The target is the UPF0102 protein OP10G_1711 from Fimbriimonadaceae, or possibly one domain of it. Its site centres on a strand running from T25 to R29 and the loop from Y31 to R34. Around these lie A16, I20, L43, D46 and several residues between Q81 and R91.

Target sequence: MPNLRSVGRLAEDRAADFLIQEGFTIVTRRYKARHGELDLIALEGDLLVFVEVKERRKAGYVPEESIGDAKRRSLFLAGQQYLADVEEPEREVRFDLITIDADGLRHYRDILSE

Starting minibinder, 65 residues: MELIELTFRFELADGRPHDVYVYAPADNPDSVDDDKLREMLRLAYPGGDADAFVARVRAELRRAR

Predicted structure:
């Protein structure tokens, strides 16, 4: 039976496979916070990285798309809750974005640094 | 590369379900590092028994062969 979770999981699975091929270790997926969700949580060496996965139906619209202020705040708060849950409130983290569309998969590093 | 995916379900203190994922190369599942597995559990479920988790992972990887 098809369902909406299967479609979203397919993009997330592709992102997870990509990260593993790039040397990341996946820790957990679909972490549900009070103020949002974190799609993938991974290690790049010692660095904890939260990865947002965005599947788009339009092709060629990836490099210039920004994450809006509301989504940026939601991701940041979700990251803070995760760090509290795992008792690492002072741990350095990075937020990344993976986009998937008809042109392929792109990985954007450090999308919340300002 | 073909990967074995293992999923381990835990429950957070407030009742939320929490899944920990382990990926291993299908052609060399023993290459997964025990110390990395302990680090993963600590970063996903700090109240858990890391040595027991490693043992569970190794047992499941043996069955997946």
């Amino acid at each position: 039976m098809p369902n909406l979770r299967s479609v979203g999981r397919l993009a997330e699975d592709r992102a997870a496979d990509f990260l593993i091929q790039e040397g990341f270790t996946i820790v957990t997926r679909r972490y549900k916070a009070r103020h949002g969700e974190l799609d993938l949580i991974a290690l790049e060496g010692d660095l904890l990285v939260f990865v947002e996965v965005k599947e788009r139906r339009k092709a060629g619209y990836v490099p210039e798309e920004s994450i809006g202020d509301a989504k940026r705040r939601s991701l940041f708060l979700a990251g803070q809750q995760y760090l509290a849950d795992v008792e690492e409130p002072e741990r350095e983290v990075r937020f990344d974005l993976i986009t998937i569309d008809a042109d392929g998969l792109r990985h954007y590093r450090d999308i919340l640094s300002e | 590369m073909e990967l074995i995916e293992l999923t381990f379900r835990f429950e957070l203190a407030d009742g939320r379900p929490h899944d920990v994922y382990v990926y291993a190369p299908a052609d060399n599942p023993d290459s997964v590092d025990d110390d990395k597995l302990r680090e993963m559990l600590r970063l996903a479920y700090p109240g858990g028994d890391a040595d027991a988790f490693v043992a569970r992972v190794r047992a499941e990887l043996r069955r997946a062969r």

The structures and outcomes here all come from structure prediction, and no binding has been measured. Each round makes one mutation in the current lead, the best design so far, and is judged against it.

Round 1. Binder E5, on the first strand, forms a salt bridge with target R29. What does E to K at position 5 do?

Prediction: Predicted affinity decreases. The lysine finds no steady partner, probably because a positive side chain cannot pair with the arginine.

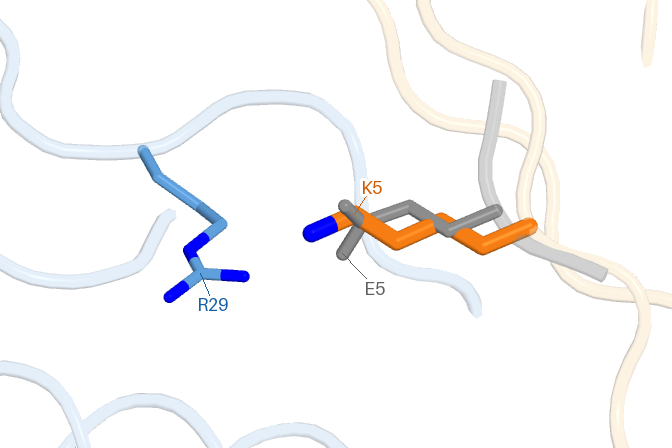
E to K at position 5 beside target R29, with the old side chain gray, the new one orange and target residues blue. Dashes in these pictures mark polar contacts in a single prediction; some don't hold up in repeat predictions, and the text doesn't count them.

Round 2. Binder L12, on the first strand, only grazes target D85. How does L to R at position 12 fare?

Prediction: The predicted effect is negative. The arginine lies against target Y31 and hydrogen bonds to it and to the K32 backbone. These gains do not explain the result, though confining a charged group here may cost more than they return.

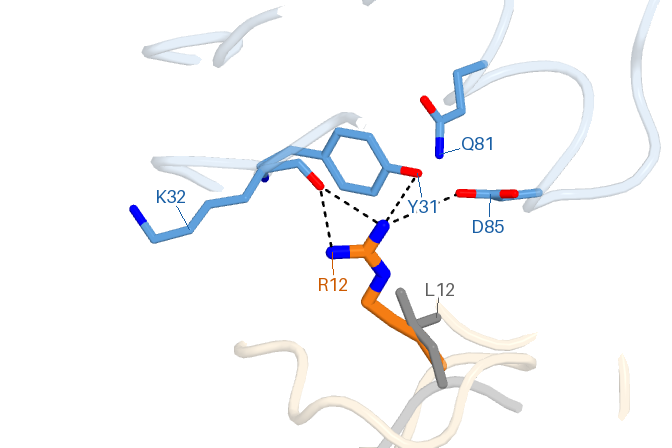
L to R at position 12, with target Y31, K32, Q81 and D85.

Round 3. Binder R16, on the second strand, hydrogen bonds to the backbone of target K32 and forms a salt bridge with D85. What follows from R to Q at position 16?

Prediction: Predicted affinity is lower, and the binder can no longer be placed reliably on the target. Glutamine, shorter and neutral, probably cannot bridge the same partners.

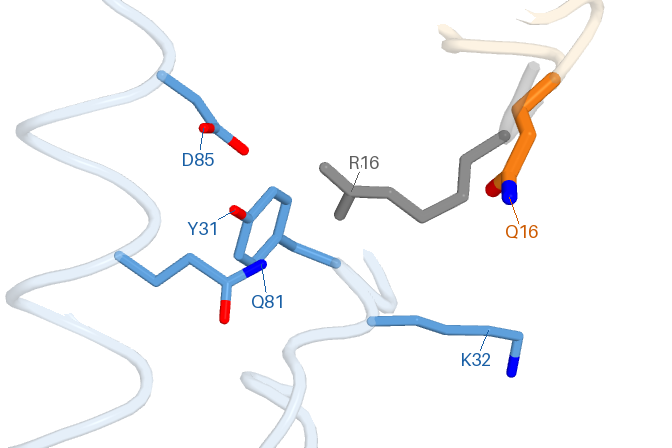
R to Q at position 16, with target Y31, K32, Q81 and D85.

Round 4. Binder K36, on the first helix, rests against target T25. What is the effect of K to H at position 36?

Prediction: The mutation is predicted to be harmful. Histidine keeps the contact and adds a hydrogen bond to T25. However, binder E39 leaves target L43 and binder R16 approaches the like charge of target R34, which may offset the gain.

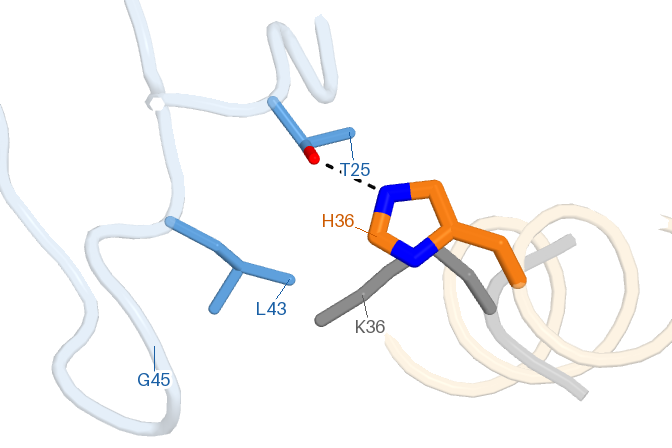
K to H at position 36, with target T25, L43 and G45.

Round 5. Binder A59, on the second helix, has no lasting contact with the target. What does A to E at position 59 do?

Prediction: Predicted affinity is essentially unchanged, and the starting design remains the current lead. Binder H18 picks up target Y82, but the glutamate itself stays clear of the interface.

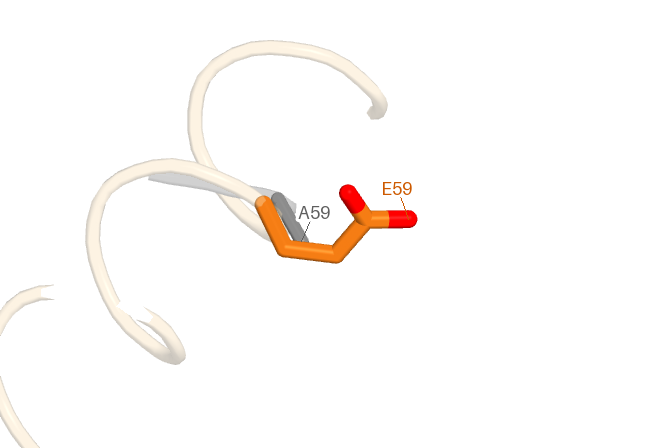
A to E at position 59, with no target residue near enough to draw.

Round 6. Binder M40, on the first helix, leans on target T25. How does M to L at position 40 fare?

Prediction: Predicted affinity increases, making this the current lead. Leucine settles against target V27, a plausible hydrophobic match. Binder L3 and E5 also gain backbone hydrogen bonds to target R5 and N3, respectively. Binder K36 and E39 lose packing contacts, but E39 escapes the like charge of target D46, so the benefit may be partly indirect.

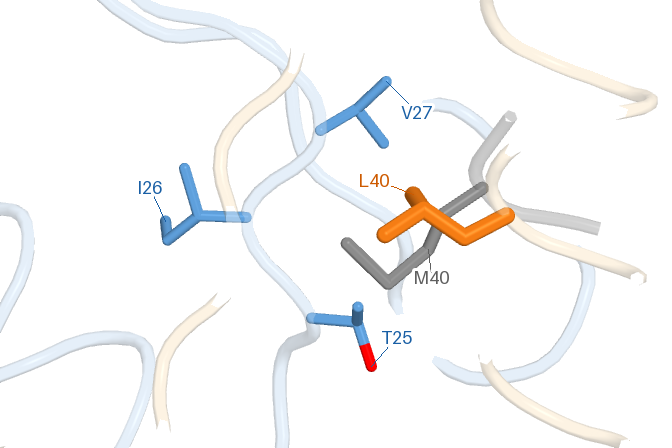
M to L at position 40, with target T25, I26 and V27.

Round 7. Binder L12 now sits against target D85. What does L to R at position 12 do in this setting?

Prediction: Predicted affinity decreases sharply. The arginine touches D85 without forming a salt bridge, and binder L3 and E5 lose contacts with target R5. As in round 2, a long, charged side chain seems to fit less well than leucine.

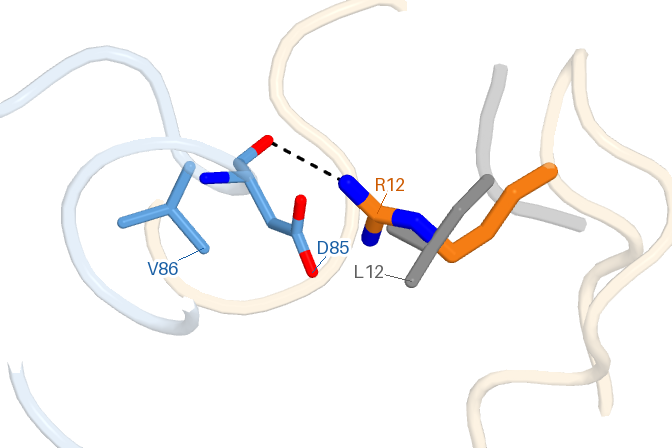
L to R at position 12, with target D85 and V86.

Round 8. Binder A13 lies in a loop and makes no steady target contact. What follows from A to R at position 13?

Prediction: The predicted effect is negative. Arginine finds no partner either, and the backbone bond between binder L3 and target R5 disappears. The local contacts offer no explanation.

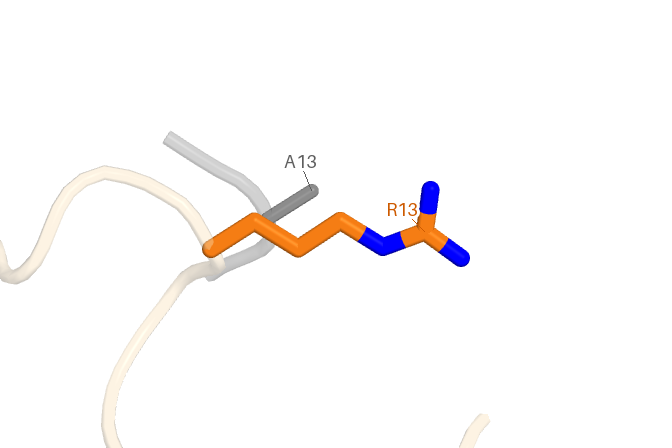
A to R at position 13, with no target residue near enough to draw.

Round 9. Binder H18, on the second strand, lightly brushes target T28, Y31 and Y82. What does H to I at position 18 do?

Prediction: The mutation is predicted to be helpful and is carried forward. Isoleucine packs against target Y31, while binder L40 gains target T25 and the backbone of binder L43 hydrogen bonds to target Y82. A branched, nonpolar side chain probably suits both the strand and the aromatic neighbour.

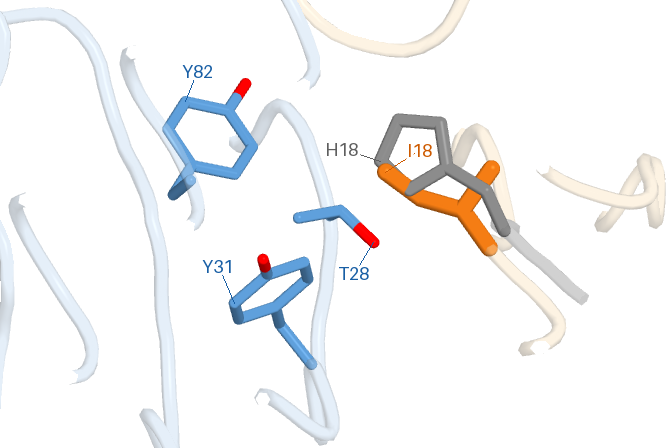
H to I at position 18, with target T28, Y31 and Y82.

Round 10. Binder E5 still pairs with target R29. How does E to R at position 5 fare?

Prediction: Predicted affinity is much lower. The new arginine forms a salt bridge with target D13 but puts positive charge beside R29. Together with round 1, this suggests that the position needs an acidic residue.

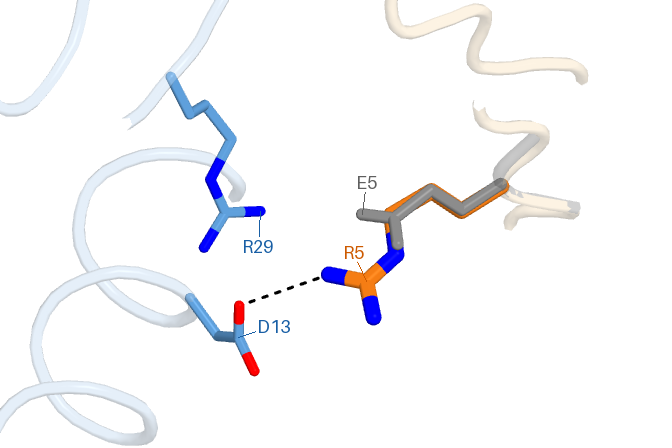
E to R at position 5, with target D13 and R29.

Round 11. Binder Y23, on the second strand, covers target I20 and I26 and hydrogen bonds to R29. What is the effect of Y to L at position 23?

Prediction: The predicted effect is strongly negative. Leucine keeps only the I20 contact, and binder Y21 loses its backbone bond to target V27. The smaller side chain apparently cannot replace tyrosine's ring and hydroxyl.

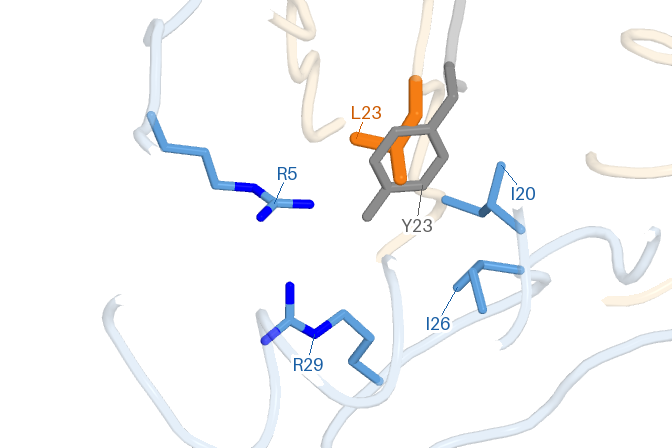
Y to L at position 23, with target R5, I20, I26 and R29.

Round 12. In the current lead, binder K36 touches target T25. What does K to N at position 36 do?

Prediction: The mutation is predicted to be harmless, but it is not kept. Asparagine makes no steady contact, and the contacts that binder L40 and L43 gain in round 9 lapse. Binder E39 moving away from target D46 may compensate.

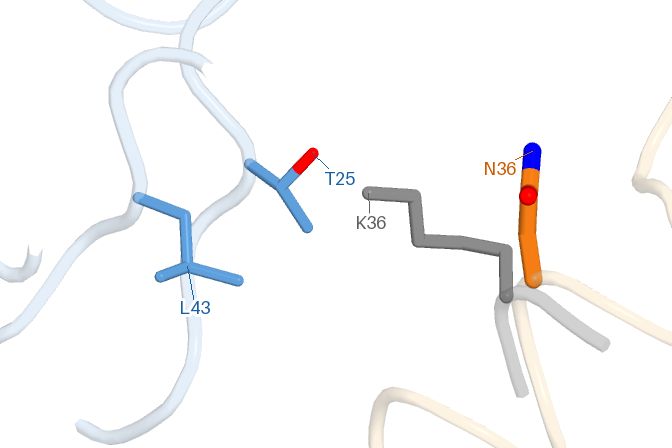
K to N at position 36, with target T25 and L43.

Round 13. Binder P46, in the loop after the first helix, nestles against target V86 and E87. What follows from P to W at position 46?

Prediction: Predicted affinity decreases steeply. Tryptophan reaches target Y31, D85 and V86, but binder L3 leaves target I20 and binder D14 loses its salt bridge with target R34. The bulky ring may shift the whole binder.

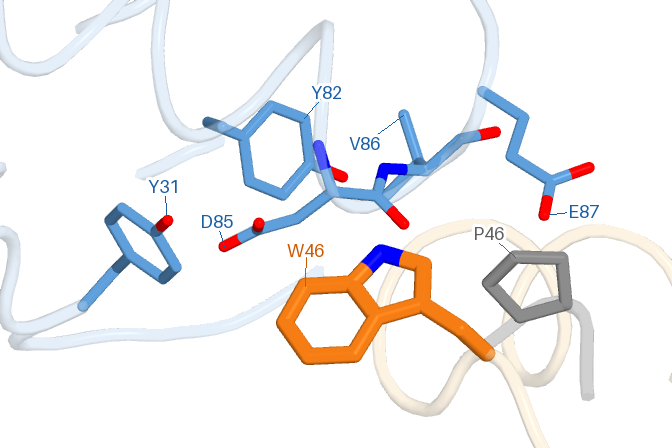
P to W at position 46, with target Y31, Y82, D85, V86 and E87.

Round 14. Binder L40 contacts target T25 and V27. How does L to N at position 40 fare?

Prediction: The predicted effect is about neutral, so leucine stays. Asparagine trades the packing for a hydrogen bond to the backbone of target I26. This suggests that a compact fit matters more here than hydrophobicity alone.

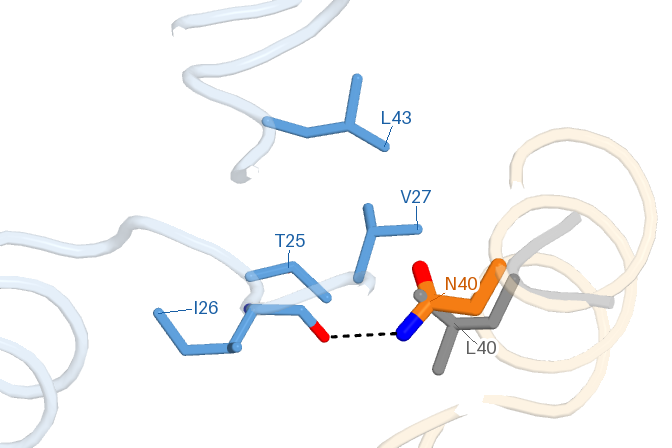
L to N at position 40, with target T25, I26, V27 and L43.

Round 15. Binder T7, on the first strand, has no steady partner on the target. What does T to V at position 7 do?

Prediction: Predicted affinity is higher, and the mutation joins the current lead. Valine has no steady partner either, so contacts do not account for the gain. It may stabilize the binder's own sheet.

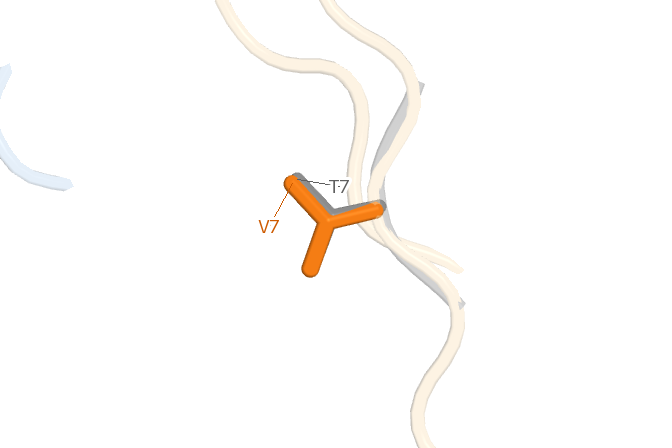
T to V at position 7, with no target residue near enough to draw.

Round 16. Binder P46 still rests on target V86 and E87. What is the effect of P to G at position 46?

Prediction: The mutation is predicted to be very harmful. Glycine only skims V86, and binder R42 comes near the like charge of target R91. Since tryptophan also fares poorly, proline's modest size and rigidity probably both count.

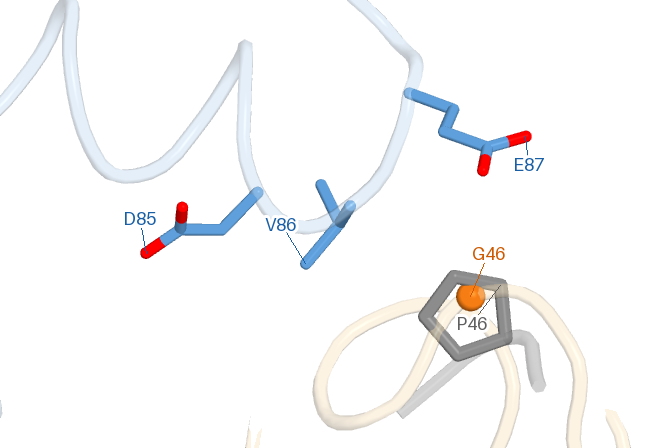
P to G at position 46, with target D85, V86 and E87.

Round 17. Binder Y21, on the second strand, shares a backbone hydrogen bond with target V27 and lies across T28 and R29. What does Y to K at position 21 do?

Prediction: Predicted affinity is far lower, and no dependable binding arrangement emerges. Losing the ring and bringing positive charge toward R29 may undo the strand pairing.

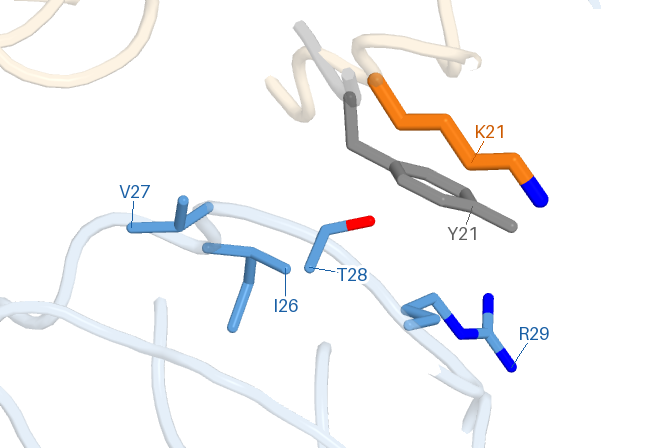
Y to K at position 21, with target I26, V27, T28 and R29.

Round 18. Binder Y23 still touches target I20 and I26 and bonds to R29. With binder V7 in place, how does Y to L at position 23 fare?

Prediction: The predicted effect is again strongly negative. Leucine reaches both isoleucines this time, which suggests that the missing hydrogen bond to R29, or the aromatic ring itself, is what matters.

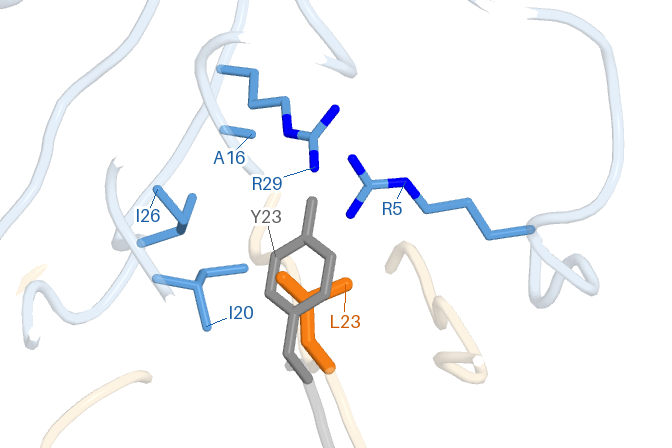
Y to L at position 23, with target R5, A16, I20, I26 and R29.

The best design overall is the lead from round 15. It combines M to L at position 40, H to I at position 18 and T to V at position 7. Its predicted affinity is far higher than that of the starting design, and its interface is modelled with confidence.

Final sequence: MELIELVFRFELADGRPIDVYVYAPADNPDSVDDDKLRELLRLAYPGGDADAFVARVRAELRRAR

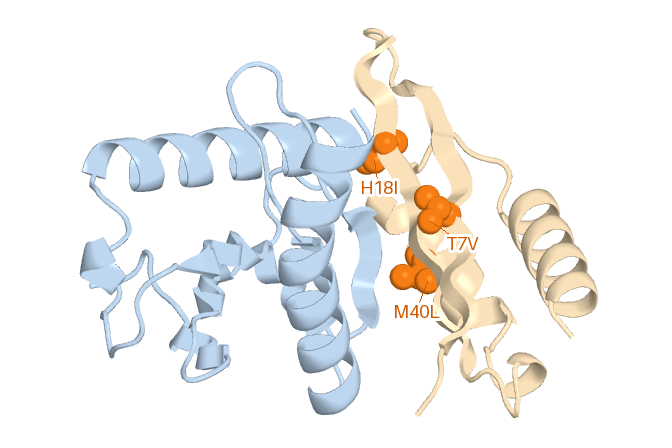
The whole final complex, with the target pale blue, the binder pale orange and the side chains that differ from the start as orange spheres.

The predictions favor a binder that lays a strand along target V27 and T28, held by backbone hydrogen bonds involving binder Y21 and D19. Tyrosines suit binder positions 21 and 23, where they cover the target strand and nearby I20, and an acidic residue at position 5 complements target R29. Arginine at binder position 16 links target K32 and D85, while proline at 46 fits against target V86 and E87.

Around these anchors, the predictions favor branched, nonpolar residues at binder positions 7 and 18, and leucine or the similarly sized asparagine at 40. Position 59 tolerates glutamate, and 36 tolerates asparagine but not histidine. They disfavor positive charge near target R29, arginine at binder positions 12 and 13, glutamine at 16, leucine at 23, and either a bulky ring or a flexible glycine at 46.